# Reading an antibody interface with a helix-turn-helix protein

The target was a helix-turn-helix domain protein from Phascolarctobacterium, possibly one domain of it: MQKYIGRQLKTARLNKKLTQEQIAEAVGLSAKHYGCIERGEVSTTVAVLTRLQQVLEFEVSIMIKK

The starting binder was an antibody Fv: VH: EVQLVQSGAEVKKPGSSVKVSCKASGGSFRFHAMSWVRQAPGQGLEWMGVILPILDYANYAQKFQGRVTITADESTSTAYMELSSLRSEDTAVYYCARRSDSVSSDVFSYWGQGTLVTVSS VL: NFMLTQPHSVSESPGKTVTISCTRSSGSIGSDKVQWYQQRPGSAPTTVIYEDNKRPSGVPDRFSGSIDSSSNSASLTISGLKTEDEADYYCQSYDNDAHSKVFGGGTKLTVL

Backbone model:
């Protein structure tokens, strides 16, 4: 889950031609923390994902396995 | 080389608002987040918030949410910080600051000269 | 939300070494990178250390930064003190839960 979300974030960020530092500062994260989220090293909250969705204009699809 | 030039000092009454400008030159404005930091007389630095102009997206410190608005005008390469419902404890020097492109961290490499806002009755 | 605590003032003679501490009140100091700023009277701050221990171009190597996990603190060390080092020094980190940059209270360095 964390790695999937991280890859979606990376793709969306690169499509907007933004650095990790630029997006992190805009959404209220440190560059270190955002980088960890993007690499799937830490989880992120719904609140942070909502901010990122607003900024990056992307959709996150979550697959719930039975 | 980036230069940040701020508007001049202001004297305000309690309950009013102030809008401080920060004009950037010598670099790309739209791709660089601009933060606002204030310093009350004899006190330390306090971060207020940030805007990333290309996204027109601002984030505010919890203490200032509801009173601060940070905006950017790409056509003039100018960021603005507006603080409403002013009180005497809002008397401070207000700085704009941003990072250098050559540094890969959340460090403030460029600072404006500061704008003194005095709130007095 | 956490605070960064610095000594209010420190003093030392020219040519000597001083260390300014920056202690994090809750959570680990290692959770995020620490920056250090110098502010001379009447001037805007300038960066002297970023990312715990890195120096921007133009900052002398007598400025160094370190992290001590056991005391939950960061330190700025200035060796070979010069009178021009007399300034206020602020540490800064990031609170990812509060979505805010956090500054220490500041330390006035006097070079006697």
């Amino acid at each position: 889950m964390q790695k999937y979300i991280g890859r979606q974030l990376k793709t969306a960020r690169l499509n907007k031609k933004l650095t990790q530092e630029q997006i992190a500062e805009a959404v209220g994260l440190s560059a270190k923390h955002y980088g960890c989220i993007e690499r799937g090293e830490v989880s992120t909250t719904v609140a942070v994902l909502t901010r990122l969705q607003q900024v990056l204009e992307f959709e996150v699809s979550i697959m719930i396995k039975k | 080389e980036v230069q940040l030039v701020q508007s001049g000092a202001e004297v305000k009454k309690p309950g009013s608002s102030v809008k401080v400008s920060c004009k950037a030159s010598g670099g790309s404005f739209r791709f660089h987040a601009m933060s606002w930091v204030r310093q009350a007389p004899g006190q330390g630095l306090e971060w207020m918030g940030v805007i990333l102009p290309i996204l027109d997206y601002a984030n505010y410190a919890q203490k200032f949410q509801g009173r601060v608005t940070i905006t950017a005008d790409e056509s003039t390469s100018t960021a603005y910080m507006e603080l409403s419902s002013l009180r005497s404890e809002d008397t401070a020097v207000y700085y704009c600051a941003r990072r250098s492109d050559s540094v890969s961290s959340d460090v403030f490499s460029y600072w404006g000269q500061g704008t003194l806002v005095t709130v007095s009755s | 939300n956490f605070m960064l605590t610095q000594p209010h003032s420190v003093s030392e003679s020219p040519g000597k070494t001083v260390t300014i501490s920056c202690t994090r009140s809750s959570g680990s100091i290692g959770s995020d990178k620490v920056q250090w700023y110098q502010q001379r009277p009447g001037s805007a701050p300038t960066t002297v250390i970023y990312e715990d221990n890195k120096r921007p171009s133009g900052v002398p190597d007598r400025f160094s930064g370190s992290i001590d996990s056991s005391s939950n603190s960061a330190s700025l060390t200035i060796s070979g003190l010069k009178t021009e080092d007399e300034a206020d020094y602020y540490c800064q980190s990031y609170d990812n839960d509060a979505h805010s940059k956090v500054f220490g209270g500041g330390t006035k360095l006097t070079v006697l």

The site comprised the target's helical residues E21, Q22, E25 to V27, A31 to H33, V48, R51 and V55, with loop residues L18 and G28 to S30. Target residues carry no prefix, while H: and L: mark the antibody's heavy and light chains, each numbered sequentially.

Each mutant was compared with the template, the best design up to that point. All structures were modeled, so read every effect on binding as a prediction rather than a measurement.

## The light-chain loops and CDR-H2

The first mutant combined L:S31Y and L:K101N. In CDR-L1, L:S31 had made a backbone hydrogen bond to K32, and in CDR-L3, L:K101 had formed a salt bridge with E25. The mutant was expected to bind about as well as the template, which was kept. Tyrosine preserved the backbone bond, while asparagine had no lasting contact. Either the salt bridge contributed little or the tyrosine offset its loss.

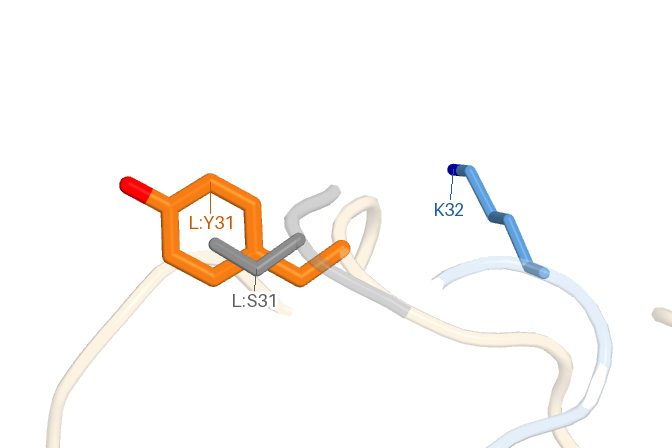
L:S31Y is shown beside K32, with the old side chain gray, the new one orange and the target blue. Here and below, any dashes link polar atoms that lie close in one sampled model; the text counts only contacts that most of the models share.

H:Y57G removed a CDR-H2 ring that had rested against A26 and V55. Predicted binding was essentially unchanged, and the template stayed. Glycine only grazed R51, which suggested that the tyrosine's packing had brought little net benefit.

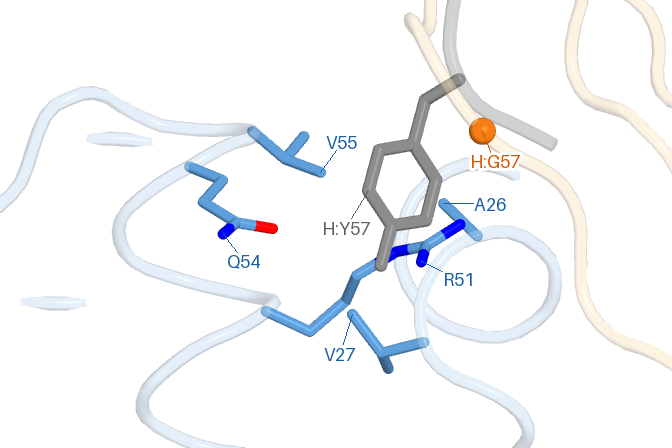
H:Y57G is shown with target residues A26, R51 and V55.

Next, H:L52I was paired with L:S31Y. The CDR-H2 leucine had packed against Q22, and the serine had its backbone bond to K32. This pair was expected to make a weaker binder, and it could not be placed reliably on the target. Since L:S31Y had been tolerated in another pairing, isoleucine's branch near the backbone may have fitted poorly against Q22, though it was not tested alone.

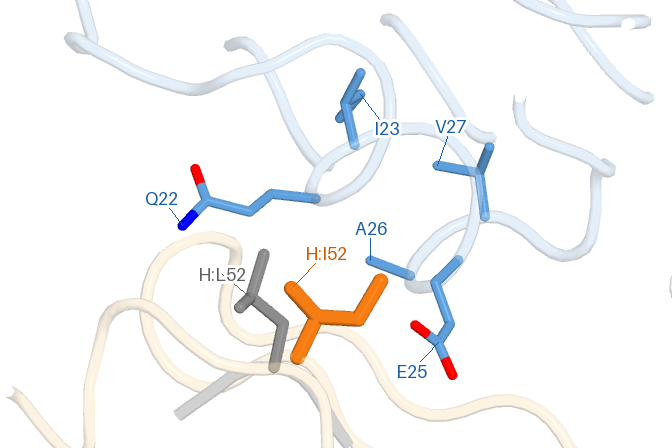
H:L52I is laid onto the template's pose near Q22, E25 and A26.

L:N96I replaced a CDR-L3 asparagine that had hydrogen-bonded to the side chain and backbone of S30 and leaned on H33. A weaker binder was predicted, with no dependable binding arrangement. Isoleucine has no polar group, so it probably left the target's S30 without a partner here.

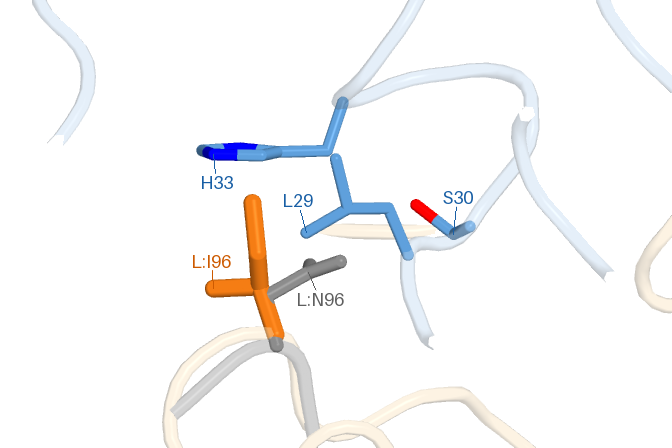
L:N96I is overlaid on the template's pose beside L29, S30 and H33.

In CDR-L1, L:D32W exchanged another hydrogen-bond partner of S30 for tryptophan. The mutant was expected to be a far weaker binder. Its position on the target was uncertain, but a large ring plausibly both lost the bond and crowded a spot suited to a short polar group.

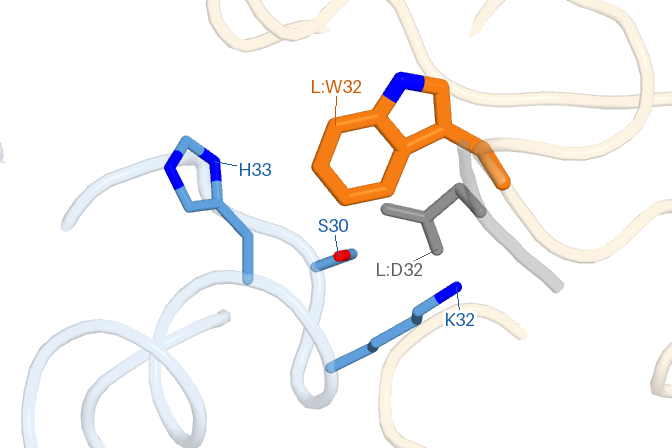
L:D32W is shown with target residues S30, K32 and H33.

H:L55K put a positive charge where a CDR-H2 leucine had touched L18 and V55. The expected result was a weaker binder. No trustworthy complex emerged, although a charged tip would be a poor match for those hydrophobic neighbors.

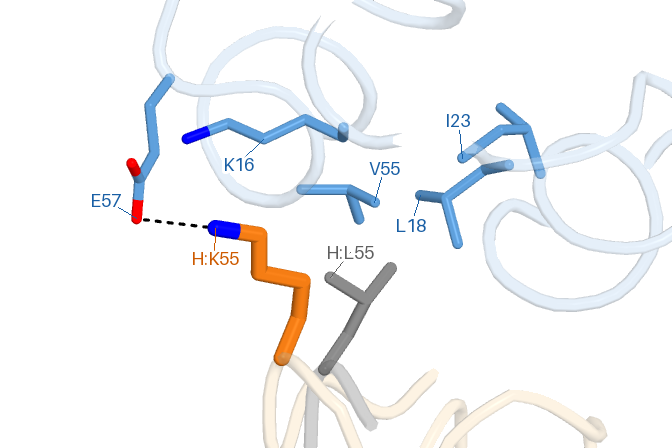
H:L55K is shown among K16, L18, V55 and E57.

H:L55D placed a negative charge at the same contact with L18 and V55. It too was expected to be a weaker binder, and its placement was unresolved. With both charges disfavored, the likeliest reading was that this patch preferred a nonpolar side chain.

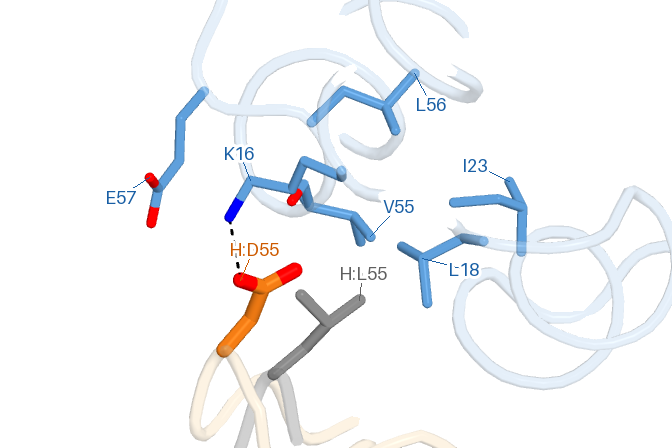
H:L55D is shown near K16, L18, V55 and E57.

## Around Q22 and the G28 to S30 loop

H:F31S came together with L:Y94F. In CDR-H1, H:F31 had made a backbone hydrogen bond to Q22. In CDR-L3, L:Y94 had covered G28, L29 and S30 and hydrogen-bonded to the backbone of G28 and L29. The mutant was expected to be a stronger binder, and both replacements entered the template.

Serine kept the bond to Q22, and phenylalanine kept the packing while giving up the hydroxyl's bonds. These contacts did not explain the gain, and neither replacement could be credited alone.

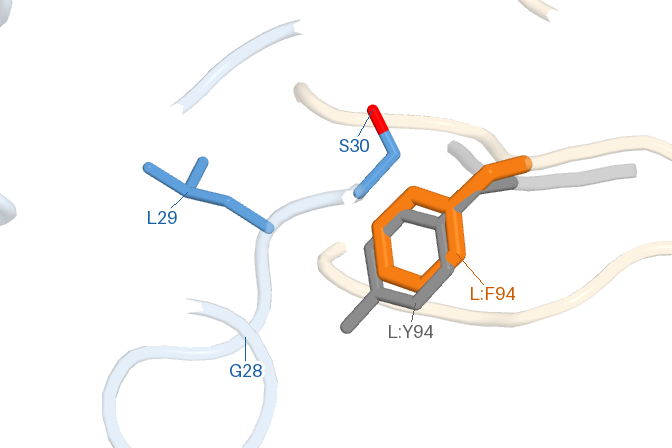
L:Y94F is shown against G28, L29 and S30.

On this new template, L:D32G removed the aspartate side chain that bonded to S30. The mutant was expected to be a weaker binder. Glycine held no consistent contact, the backbone bonds from L:G30 and L:S31 to K32 disappeared, and H:D106 no longer packed against S30. The aspartate may therefore have helped to position its neighbors.

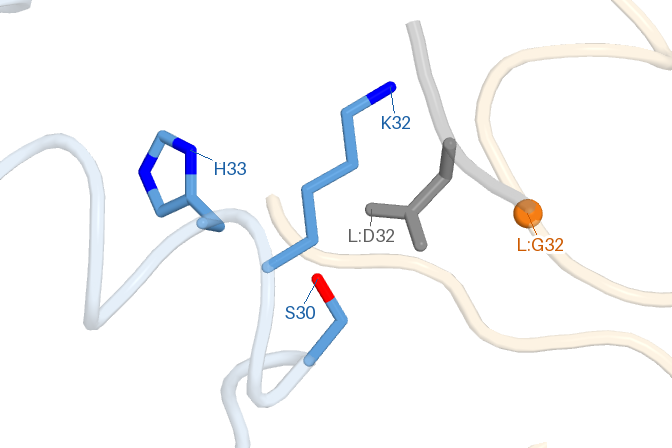
L:D32G is shown beside S30, K32 and H33.

Another mutant joined H:R99K with L:N96H. The CDR-H3 arginine had only brushed E21, whereas the asparagine had bonded to S30 and packed against L29 and H33. A far weaker binder was expected, and the new contacts could not be read with confidence. Histidine may have failed to reproduce asparagine's bonding geometry, in keeping with L:N96I, but H:R99K could also have contributed.

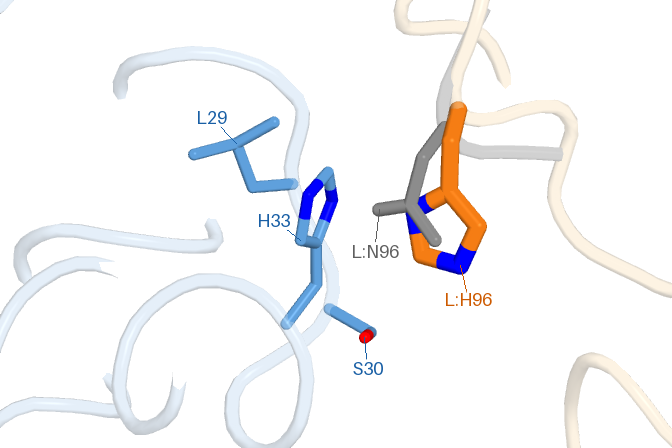
L:N96H is shown with L29, S30 and H33.

H:S31G removed the side chain from the residue whose backbone bonded to Q22. Binding was predicted to stay about level, so the template retained serine. Glycine made the same bond, as was reasonable for a contact that needed no side chain.

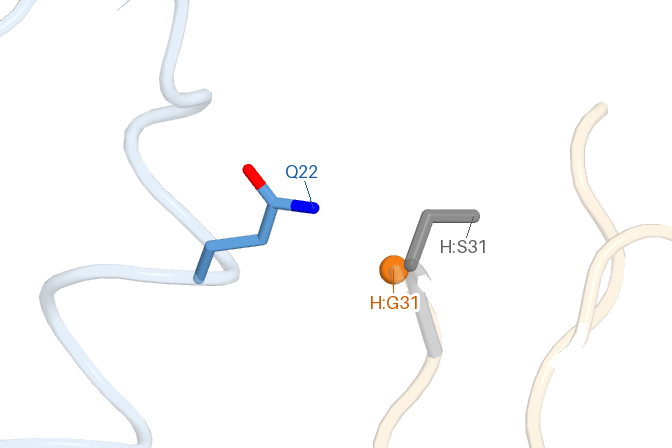
H:S31G is shown next to Q22.

## The helix face at E25 and A26

H:Y57I replaced the tyrosine that, in this template, lay against A26. This mutant was expected to be a far stronger binder and became the template. Isoleucine still packed against A26, and nearby H:N59 gained a hydrogen bond to that residue's backbone.

Glycine at H:57 had made little difference in the earlier template, so removing the ring was probably not enough. A compact hydrophobic side chain may have preserved the packing while letting H:N59 approach the helix.

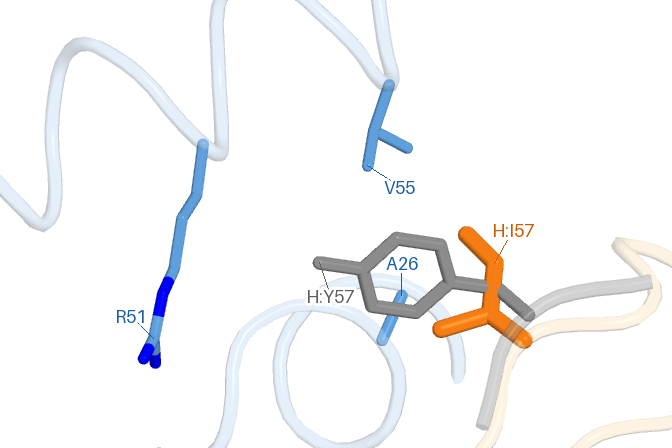
H:Y57I is shown with A26, R51 and V55.

H:A33Y and L:K101H then altered partners of E25: the CDR-H1 alanine had packed against it, and the lysine had supplied the salt bridge. Together they were expected to give a far weaker binder.

Yet the modeled contacts grew. Tyrosine hydrogen-bonded to the backbone of E21, Q22, E25 and A26 and packed against Q22 and E25. Histidine bonded to and rested on E25, which H:V50 now touched as well. The added contacts did not account for the decline. Strain from the bulky tyrosine or loss of the charge pair might have, but the two were not separated.

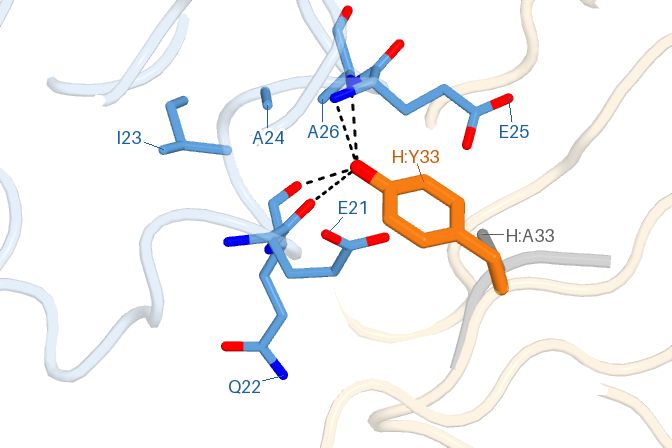
H:A33Y is shown along target residues E21 to A26.

## The light chain at S30 and K32

L:K33Y was combined with L:F94Y. The CDR-L1 lysine had lain against K32, and the phenylalanine against G28, L29 and S30. The mutant was expected to be a comparable binder, and neither replacement was carried forward. Both tyrosines kept the packing, and L:Y94 regained its bonds to the backbone of G28 and L29, while L:N96 lost a hydrogen bond to S30. Gains and losses may have canceled.

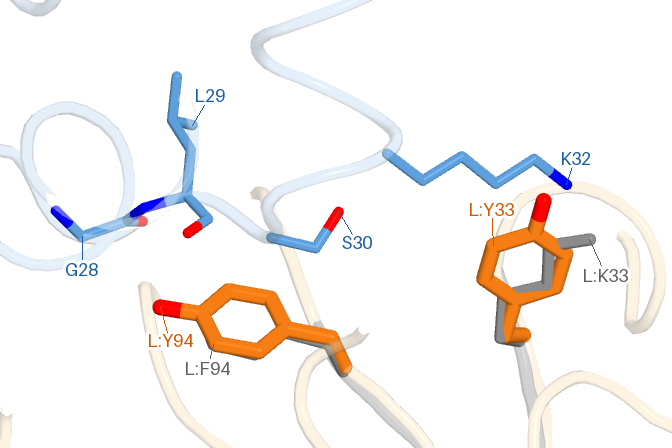
L:F94Y and L:K33Y are shown with G28, L29, S30 and K32.

L:D32G was also made in the template carrying H:I57, where the aspartate still bonded to S30. Once more, a weaker binder was expected. Glycine made no persistent contact, suggesting that the improvement in CDR-H2 had not made this light-chain bond dispensable.

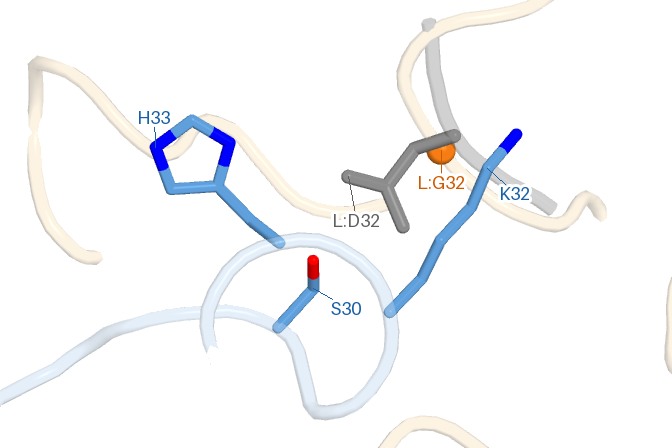
L:D32G is shown with target residues S30, K32 and H33.

## The whole interface

The best design carried H:F31S, H:Y57I and L:Y94F: VH: EVQLVQSGAEVKKPGSSVKVSCKASGGSFRSHAMSWVRQAPGQGLEWMGVILPILDIANYAQKFQGRVTITADESTSTAYMELSSLRSEDTAVYYCARRSDSVSSDVFSYWGQGTLVTVSS VL: NFMLTQPHSVSESPGKTVTISCTRSSGSIGSDKVQWYQQRPGSAPTTVIYEDNKRPSGVPDRFSGSIDSSSNSASLTISGLKTEDEADYYCQSFDNDAHSKVFGGGTKLTVL

It was expected to be a far stronger binder than the start, with moderate confidence in its modeled interface.

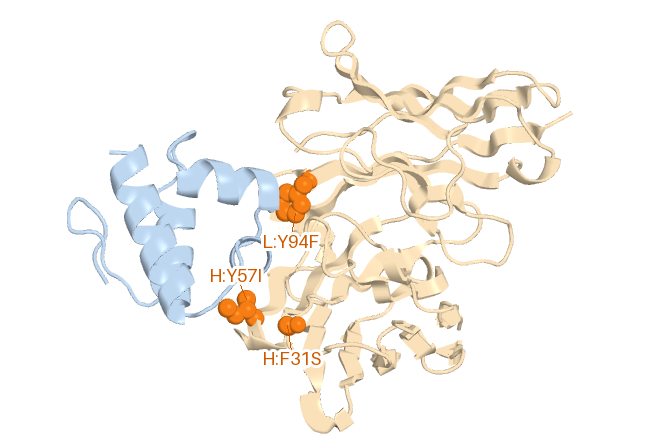
The final complex is shown with the target pale blue, the binder pale orange and the side chains that differ from the start as orange spheres.

Around the target's S30, the predictions favored short hydrogen-bonding side chains, aspartate at L:32 and asparagine at L:96, beside an aromatic ring at L:94 that did not need a hydroxyl. L:H99 also bonded to this loop, at G28, but was never varied.

In CDR-H2, they favored aliphatic side chains: isoleucine at H:57 against A26, supported by the hydrogen bonds of H:N59, leucine at H:55 against L18, and probably leucine at H:52 against Q22. At H:31, which bonded through its backbone, serine and glycine served about equally.

The predictions argued against charge at H:55, tryptophan or glycine at L:32, and giving up the amide at L:96. Beside E25, they preferred small H:A33 with positively charged L:K101 to the tyrosine and histidine pair, even though that pair touched more of the target.